The target is a bacterial DUF3136 domain-containing protein, and the sequence used here may be just one domain of it.

Target sequence: MTKTLKPLTIAALESGFPAYCKALRRLVEAGSSLEKVKRTICWDCLQRLHSSLPRTYHSPEYLFYQYIRTKLILKEI

The site of interest is a largely helical surface in the target's C-terminal half, with a mix of aromatic, aliphatic, polar and charged side chains. The binder is an antibody Fv with a heavy chain (HC) and a light chain (LC), each numbered sequentially as shown. Residues without a chain label belong to the target.

Starting design: VH: QVQLVQSGAEVKKPGSSVKVSCKASGYTFNSYVISWVRQAPGQGLEWIGGIVPINGKTNYNAKFQGRVTITVDKSTTTAYMELSSLRSEDTAVYFCARLPIDSSKFGFDVWGQGTTVTVSS VL: DIQMTQSPSSLSASVGDRVTITCKASQSIYGILAWYQQKPGKAPKFLIYAASILDSGVPDRFSGSGSGTDFTLTISSLQPEDFATYFCQQDDLLTITFGQGTKLEIK

Predicted complex (target, then binder):
Amino acid sequence: MTKTLKPLTIAALESGFPAYCKALRRLVEAGSSLEKVKRTICWDCLQRLHSSLPRTYHSPEYLFYQYIRTKLILKEI
Amino acid sequence: QVQLVQSGAEVKKPGSSVKVSCKASGYTFNSYVISWVRQAPGQGLEWIGGIVPINGKTNYNAKFQGRVTITVDKSTTTAYMELSSLRSEDTAVYFCARLPIDSSKFGFDVWGQGTTVTVSS
Amino acid sequence: DIQMTQSPSSLSASVGDRVTITCKASQSIYGILAWYQQKPGKAPKFLIYAASILDSGVPDRFSGSGSGTDFTLTISSLQPEDFATYFCQQDDLLTITFGQGTKLEIK
């Protein structure tokens, strides 16, 4: 028997946005590869937000490289 | 209100050095990387390098590694770019530009007015 | 290093035309791409970041799109003040690279 999960509403995804960003930032800080990060729930939720509201929410690719670039800029502080 | 104001034009002989200044005002100096970009006459833009004022870390384009030094004076909110062993192909307009450290934008949103450096015998 | 190739190198167009300029990266850059406008004797002006996000104060006749290696800047209805040279720019986390530029001239 196949169980179908209800997709999250846009409102539910929006309320989770800070948590998805935090999870992604922690994966970057841990040195996780892009391949590993693309398979996470936070990546999927961020992708859905970006696809639905692209002017409001950056893509998860954008956020991944934003966090890496900020980490590299500040790594020797 | 946000400004990057650069020092004036320079005429230099081959083999000498030039030091260009970039005075920043109207924003939190430590929140932005300062980069230097040059443009030879009729040519495109070429990134030279940048500096993170809060920790002094520099990154240079490999083409200029060994000839360029980028520094900051946080007390005067001024960045400097010094290029040594000048040649005629270093004749260009040199720009400073800022880039946010938190990567809120992936680009140079404010530029200096440019400093013309002419290298001739 | 990632190479950025713009096309065309130059373009003639009339006021009111729709203009498209392309920028191609030598390898995937994940949408970390900016566009600049430069008029003769002036510093570049920031137009677009993240491939598609307009900087504050940029007219909405400008738009950007693309992902991976292929990116476009579009001006939907060309105005007299839009005649300039346009540059794309990427950030590969270590270095910054500009395209060679596209000069947009009045026909």

Every structure and every effect on binding described here comes from computation, not experiment. Each mutant is built on the working design, meaning the best so far, and is compared with it.

## Mutant 1: HC 55 and 103

The binder is altered by N to F at HC position 55 and S to G at HC position 103. Its predicted grip on the target loosens.

The first change replaces a hydrogen-bonding amide in CDR-H2 with an aromatic ring, and the second makes CDR-H3 more flexible. Neither the starting design nor this mutant can be placed reliably on the target, so contacts cannot explain the result. Both changes are dropped.

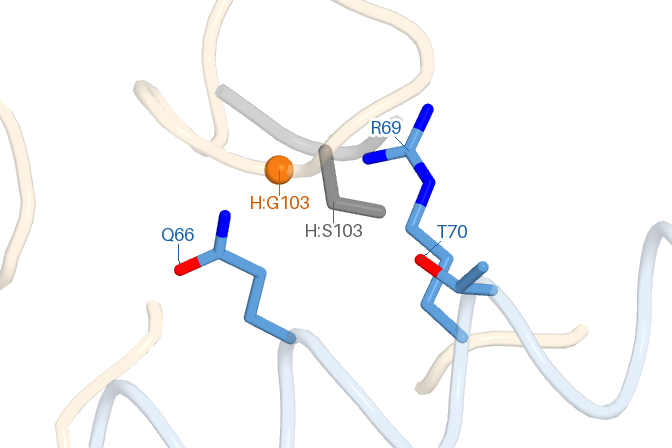
HC S103G is shown with target Q66, R69 and T70, with the old side chain gray, the new one orange and target residues blue. Here and below, any dashes link polar atoms that lie close in one sampled model; the text follows the consensus of the predictions, so the two can differ.

## Mutant 2: HC 101 and 103

In this mutant, I to D at HC position 101 and S to T at HC position 103 are predicted to make the binder less sticky toward the target.

Both sit in CDR-H3, where a hydrophobic side chain becomes an acid and a serine gains a methyl group. Burying a charge is generally costly, but the binding geometry is too uncertain to say that happens here. Neither change is kept.

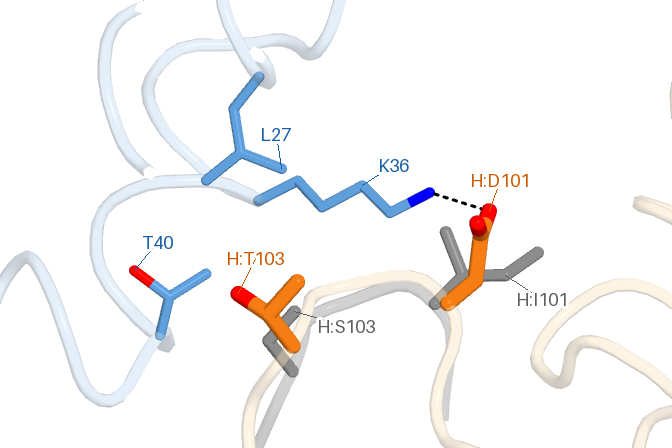
HC S103T and I101D appear with target L27, K36 and T40, with the old binder overlaid on the new pose.

## Mutant 3: HC 52 and 101

For V to Y at HC position 52 and I to R at HC position 101, the computed result is weaker binding.

Compact, branched hydrophobic residues in CDR-H2 and CDR-H3 give way to larger, more polar ones. Without a dependable model of the complex, the cause stays open. The working design stands.

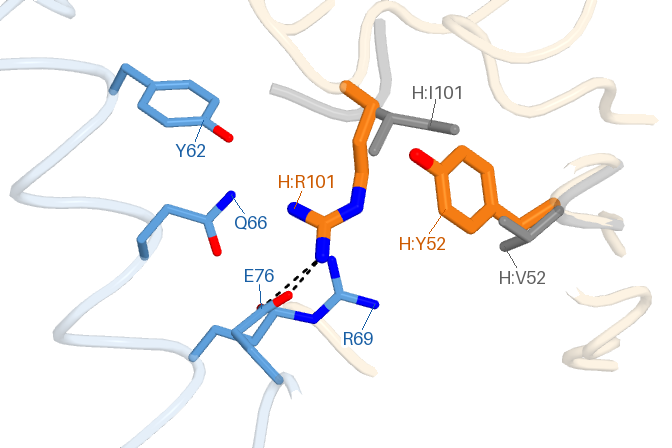
HC I101R and V52Y appear with target Y62, Q66, R69 and E76, with the old binder overlaid on the new pose.

## Mutant 4: HC 99 and 101

The binder receives L to D at HC position 99 and I to L at HC position 101. Its modelled hold on the target slackens.

One change adds an acid near the base of CDR-H3, while the other only moves a side chain's branch point. It is tempting to blame the acid, but the changes come together and their contacts are unknown. Both are set aside.

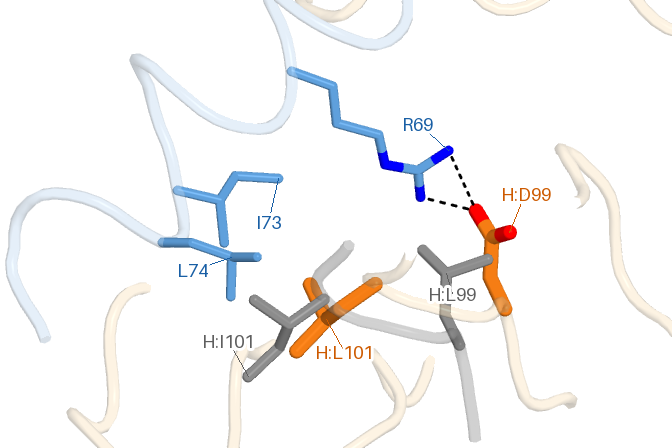
HC I101L and L99D are shown with target R69, I73 and L74.

## Mutant 5: HC 103 and LC 91

Here S to R at HC position 103 and D to T at LC position 91 leave the binder with lower predicted affinity.

CDR-H3 gains a positive charge and CDR-L3 loses a negative one. That shift might suit the target poorly, though no trustworthy placement supports the idea. Neither change is carried forward.

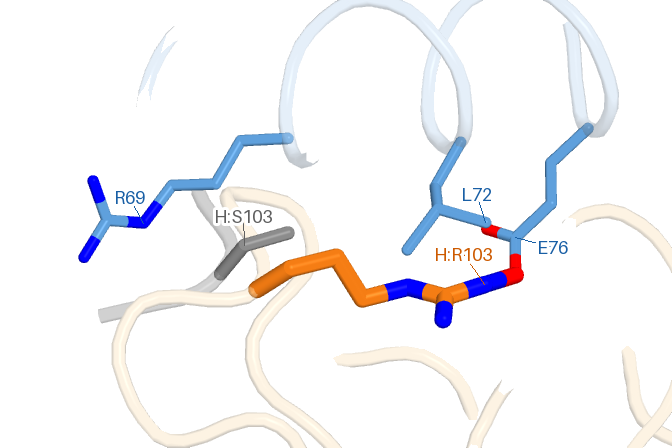
HC S103R appears with target R69, L72 and E76, with the old binder overlaid on the new pose.

## Mutant 6: HC 104 and LC 30

With S to R at HC position 104 and Y to W at LC position 30, binding is computed to weaken.

Both changes add bulk, as a long cation in CDR-H3 and a wider ring system in CDR-L1. How the loops meet the target remains unclear, and the mutant is discarded.

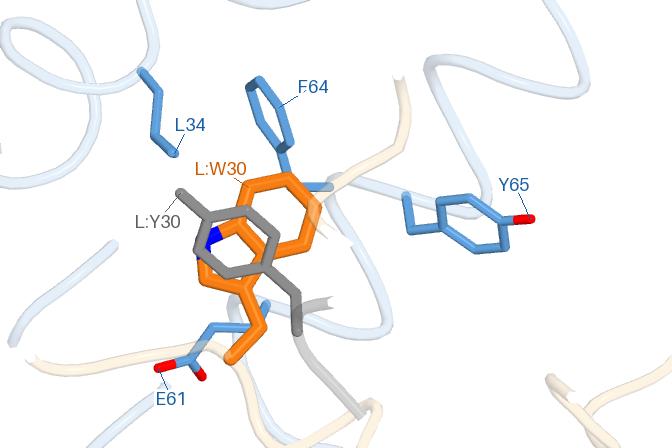
LC Y30W is shown with target L34, E61, F64 and Y65.

## Mutant 7: HC 52 and 106

The changes are V to F at HC position 52 and F to E at HC position 106. The binder's expected grip loosens.

CDR-H2 gains an aromatic ring, while CDR-H3 trades one for a carboxylate. That trade could remove useful packing surface, but the complex is too poorly defined to tell. The original residues stay.

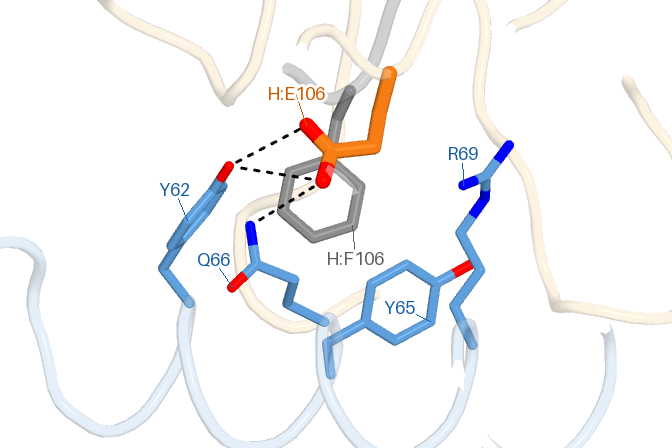
HC F106E is shown with target Y62, Y65, Q66 and R69.

## Mutant 8: HC 99 and LC 50

In this mutant, L to K at HC position 99 and A to K at LC position 50 are predicted to render the binder less sticky.

Nonpolar residues in CDR-H3 and CDR-L2 become long, charged lysines, which generally need water or a polar partner. There are no reliable contacts to show whether they find either. Both changes are dropped.

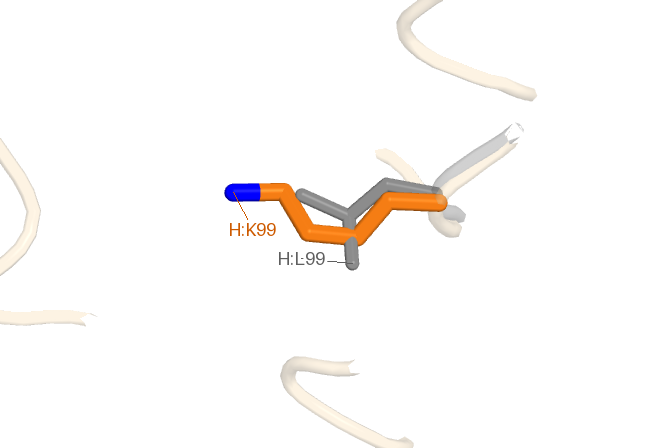
HC L99K is shown with the old binder overlaid on the new pose and no target residue near enough to draw.

## Mutant 9: HC 103 and 106

For S to G at HC position 103 and F to S at HC position 106, the calculation gives weaker binding.

Both changes trim CDR-H3, plausibly leaving a floppier loop with less surface to offer. The binder's placement is again uncertain, and the starting design remains the working design.

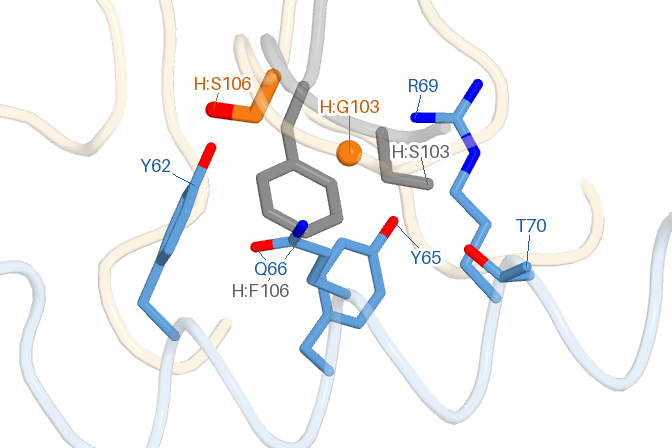
HC S103G and F106S are shown with target Y62, Y65, Q66, R69 and T70.

## Mutant 10: LC 31 and 92

The binder is altered by G to D at LC position 31 and D to L at LC position 92. Its predicted grip tightens greatly.

The complex now has a well-defined arrangement, which the starting design lacks. In CDR-L1, LC D31 hydrogen-bonds to target S59 and rests against Y62, using a side chain where glycine has none. In CDR-L3, LC L92 lies against Y65, and leucine is probably a better neighbour for that ring than a charged aspartate.

Either change, or both, could account for the gain. They are carried forward together in the new working design.

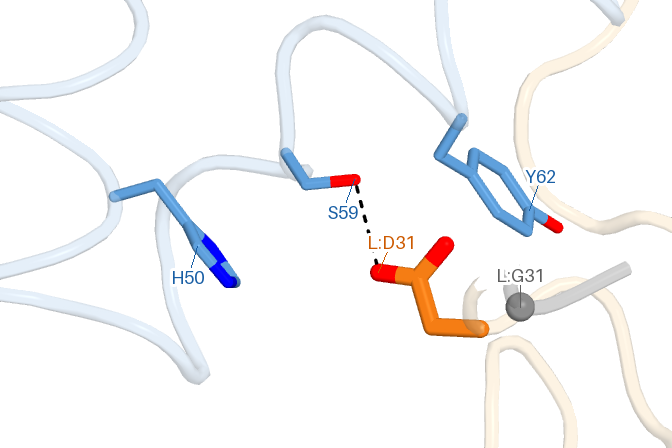
LC G31D is shown with target H50, S59 and Y62.

## Mutant 11: LC 31 and 50

Here D to E at LC position 31 and A to F at LC position 50 make the modelled binder less sticky.

LC E31 gives up the aspartate's contacts with S59 and Y62 and only grazes Y65. In CDR-L2, LC A50 touches Y62, whereas LC F50 reaches both Y62 and Y65. LC Y49 and LC I53 also come to lie against Y62.

The heavy chain, however, loses hydrogen bonds: from HC N55 to the I73 backbone, from HC K57 to the L72 backbone, and from the HC F106 backbone to Y62. The bulky ring may shift the whole Fv, gaining local packing at the expense of bonds elsewhere. Neither change is kept.

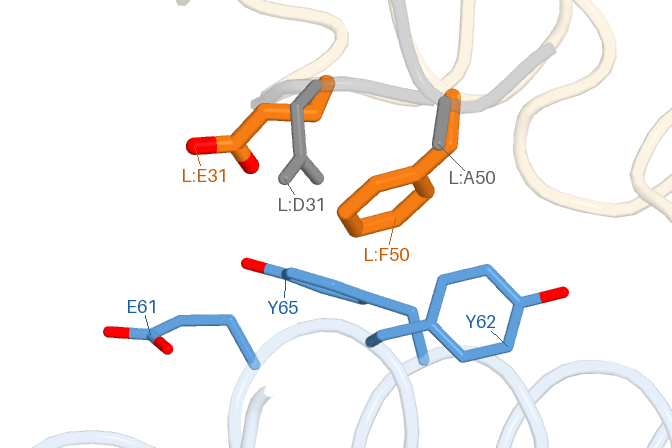
LC A50F and D31E appear with target E61, Y62 and Y65, with the old binder overlaid on the new pose.

## Mutant 12: HC 33 and 55

With V to F at HC position 33 and N to M at HC position 55, computed binding is far weaker.

HC V33, in CDR-H1, sits against I73, but the larger phenylalanine makes no lasting contact with the target. In CDR-H2, HC M55 touches I73 but cannot donate the hydrogen bond that asparagine offers its backbone. This part of the target seems to need a precise fit more than extra hydrophobic bulk, although the two effects cannot be separated. The working design stands.

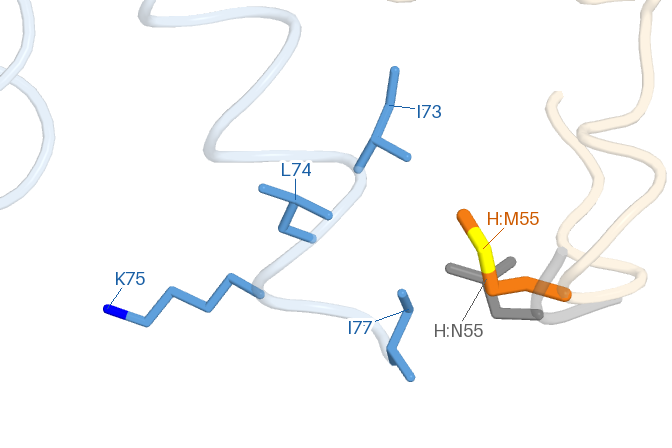
HC N55M is shown with target I73, L74, K75 and I77.

## Mutant 13: HC 106 and LC 31

The binder receives F to I at HC position 106 and D to E at LC position 31. Its predicted hold stays about as it was.

HC F106 lies against Y62 and R69 and bonds to Y62 through its backbone. Isoleucine loses Y62 and meets Q66 and R69, while the HC P100 backbone gains a hydrogen bond to R69. These shifts may roughly cancel.

LC E31 keeps both the bond to S59 and the contact with Y62. Glutamate can therefore fit here, which suggests that its lost contacts in mutant 11 depend on the accompanying change. With no clear gain, neither change is adopted.

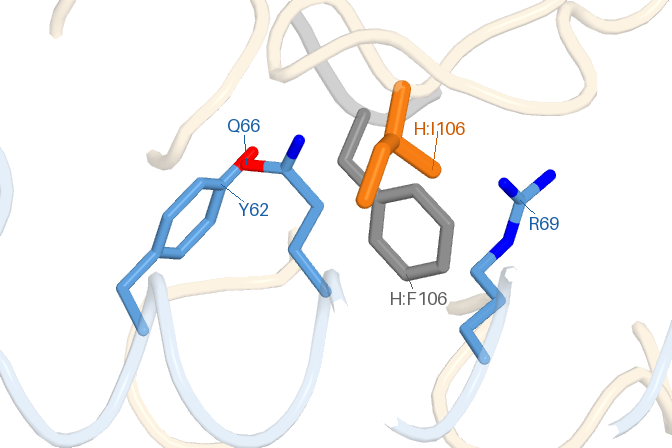
HC F106I is shown with target Y62, Q66 and R69.

## Mutant 14: HC 57 and LC 92

In this mutant, K to R at HC position 57 and L to F at LC position 92 are predicted to leave the binder about as sticky as before.

HC K57, in CDR-H2, hydrogen-bonds to the backbone of L72 and K75. Arginine keeps the L72 bond and rests against K75, bringing like charges close together. LC F92 contacts Y65, as leucine does. Each replacement preserves much of the original role, which probably explains the level result. The working design is unchanged.

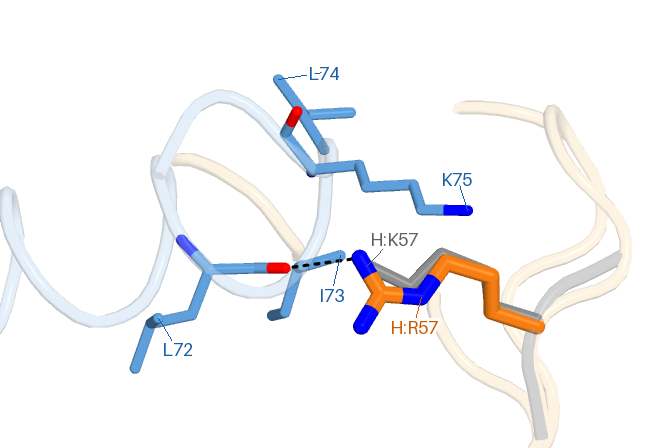
HC K57R is shown with target L72, I73, L74 and K75.

## Mutant 15: HC 104 and LC 31

For S to L at HC position 104 and D to G at LC position 31, the computed outcome is weaker binding.

HC S104 touches H58 and hydrogen-bonds to it. Leucine loses that bond but spreads over H58, Y62, L63 and Q66, keeping a backbone bond to Y62. LC G31 loses the bond to S59 and only brushes Y62.

Elsewhere, the HC P100 backbone gains a bond to R69, but HC F106 loses its backbone bond to Y62 and LC L93 leaves Y65. The broader packing apparently fails to make up for these losses. Both changes are dropped.

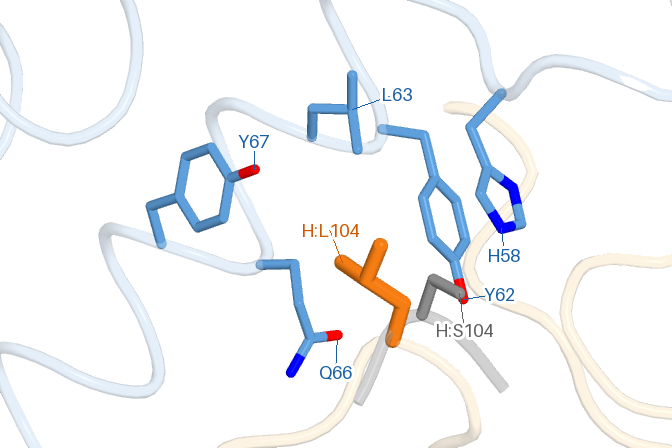
HC S104L is shown with target H58, Y62, L63, Q66 and Y67.

## Mutant 16: HC 99 and 103

The binder is altered by L to T at HC position 99 and S to Y at HC position 103. Its predicted grip tightens.

HC L99 only skims R69, and threonine has no stable target contact. HC S103 hardly reaches Q66, whereas tyrosine lies against R69 and I73, whose hydrocarbon portions suit an aromatic ring. In exchange, HC I101 loses its contact with I73 and its backbone bond to T70, and HC S104 loses its backbone bond to Y62.

The new packing is a plausible source of the gain, but threonine could also contribute by shaping CDR-H3. Both changes are kept.

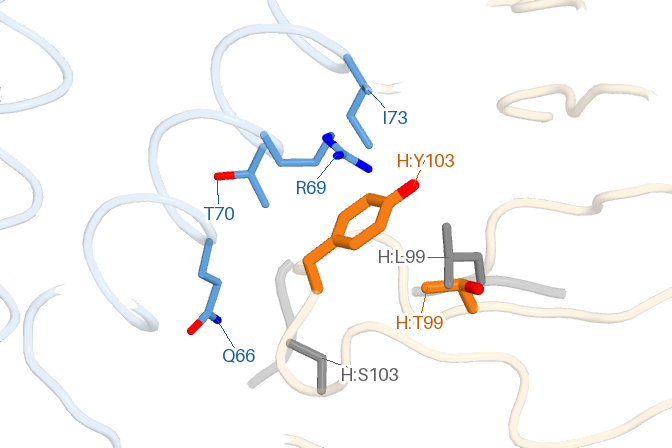
HC S103Y and L99T are shown with target Q66, R69, T70 and I73.

## What the predictions favor

Mutant 16 is the best design overall, with far stronger predicted binding than the start. It carries LC D31, LC L92, HC T99 and HC Y103.

Final design: VH: QVQLVQSGAEVKKPGSSVKVSCKASGYTFNSYVISWVRQAPGQGLEWIGGIVPINGKTNYNAKFQGRVTITVDKSTTTAYMELSSLRSEDTAVYFCARTPIDYSKFGFDVWGQGTTVTVSS VL: DIQMTQSPSSLSASVGDRVTITCKASQSIYDILAWYQQKPGKAPKFLIYAASILDSGVPDRFSGSGSGTDFTLTISSLQPEDFATYFCQQDLLLTITFGQGTKLEIK

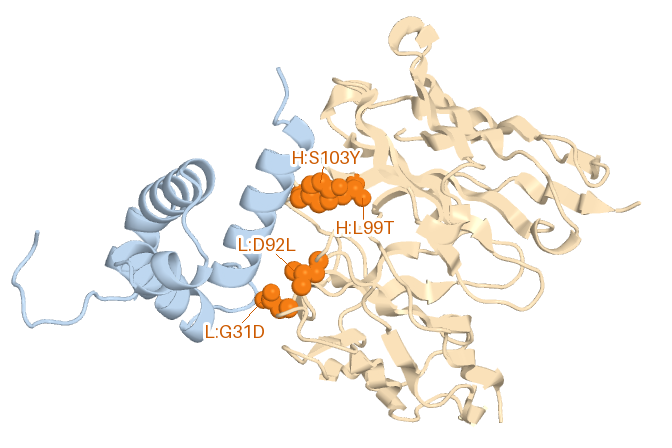
The final complex is shown with the target pale blue, the binder pale orange and side chains that differ from the start as orange spheres.

The predictions favor covering target Y62 and Y65 with nonpolar and aromatic side chains, here LC Y30, LC I32, LC A50, LC L92 and HC F106. At LC 31, they favor an acid that can hydrogen-bond to S59. Phenylalanine at LC 92, isoleucine at HC 106 and glutamate at LC 31 each appear tolerable in one pairing.

Target R69 is met with both charge and packing. LC D91 forms a salt bridge to it, the LC D91 and LC L92 backbones hydrogen-bond to it, and HC Y103, HC F106 and LC L94 lie against it.

Around L72 to L74, the favored design combines packing by HC V52, HC I101 and the aromatic HC Y103 with hydrogen-bond donors at HC 55 and HC 57 that reach the target backbone.

Because the changes come in pairs, the cautions are tentative. The predictions disfavor mutants with large rings at HC 33, HC 52 or LC 50, charges at HC 99, HC 101 or HC 106, or no hydrogen-bonding side chain at HC 55 or LC 31. Added bulk should be judged by what it does across the whole interface.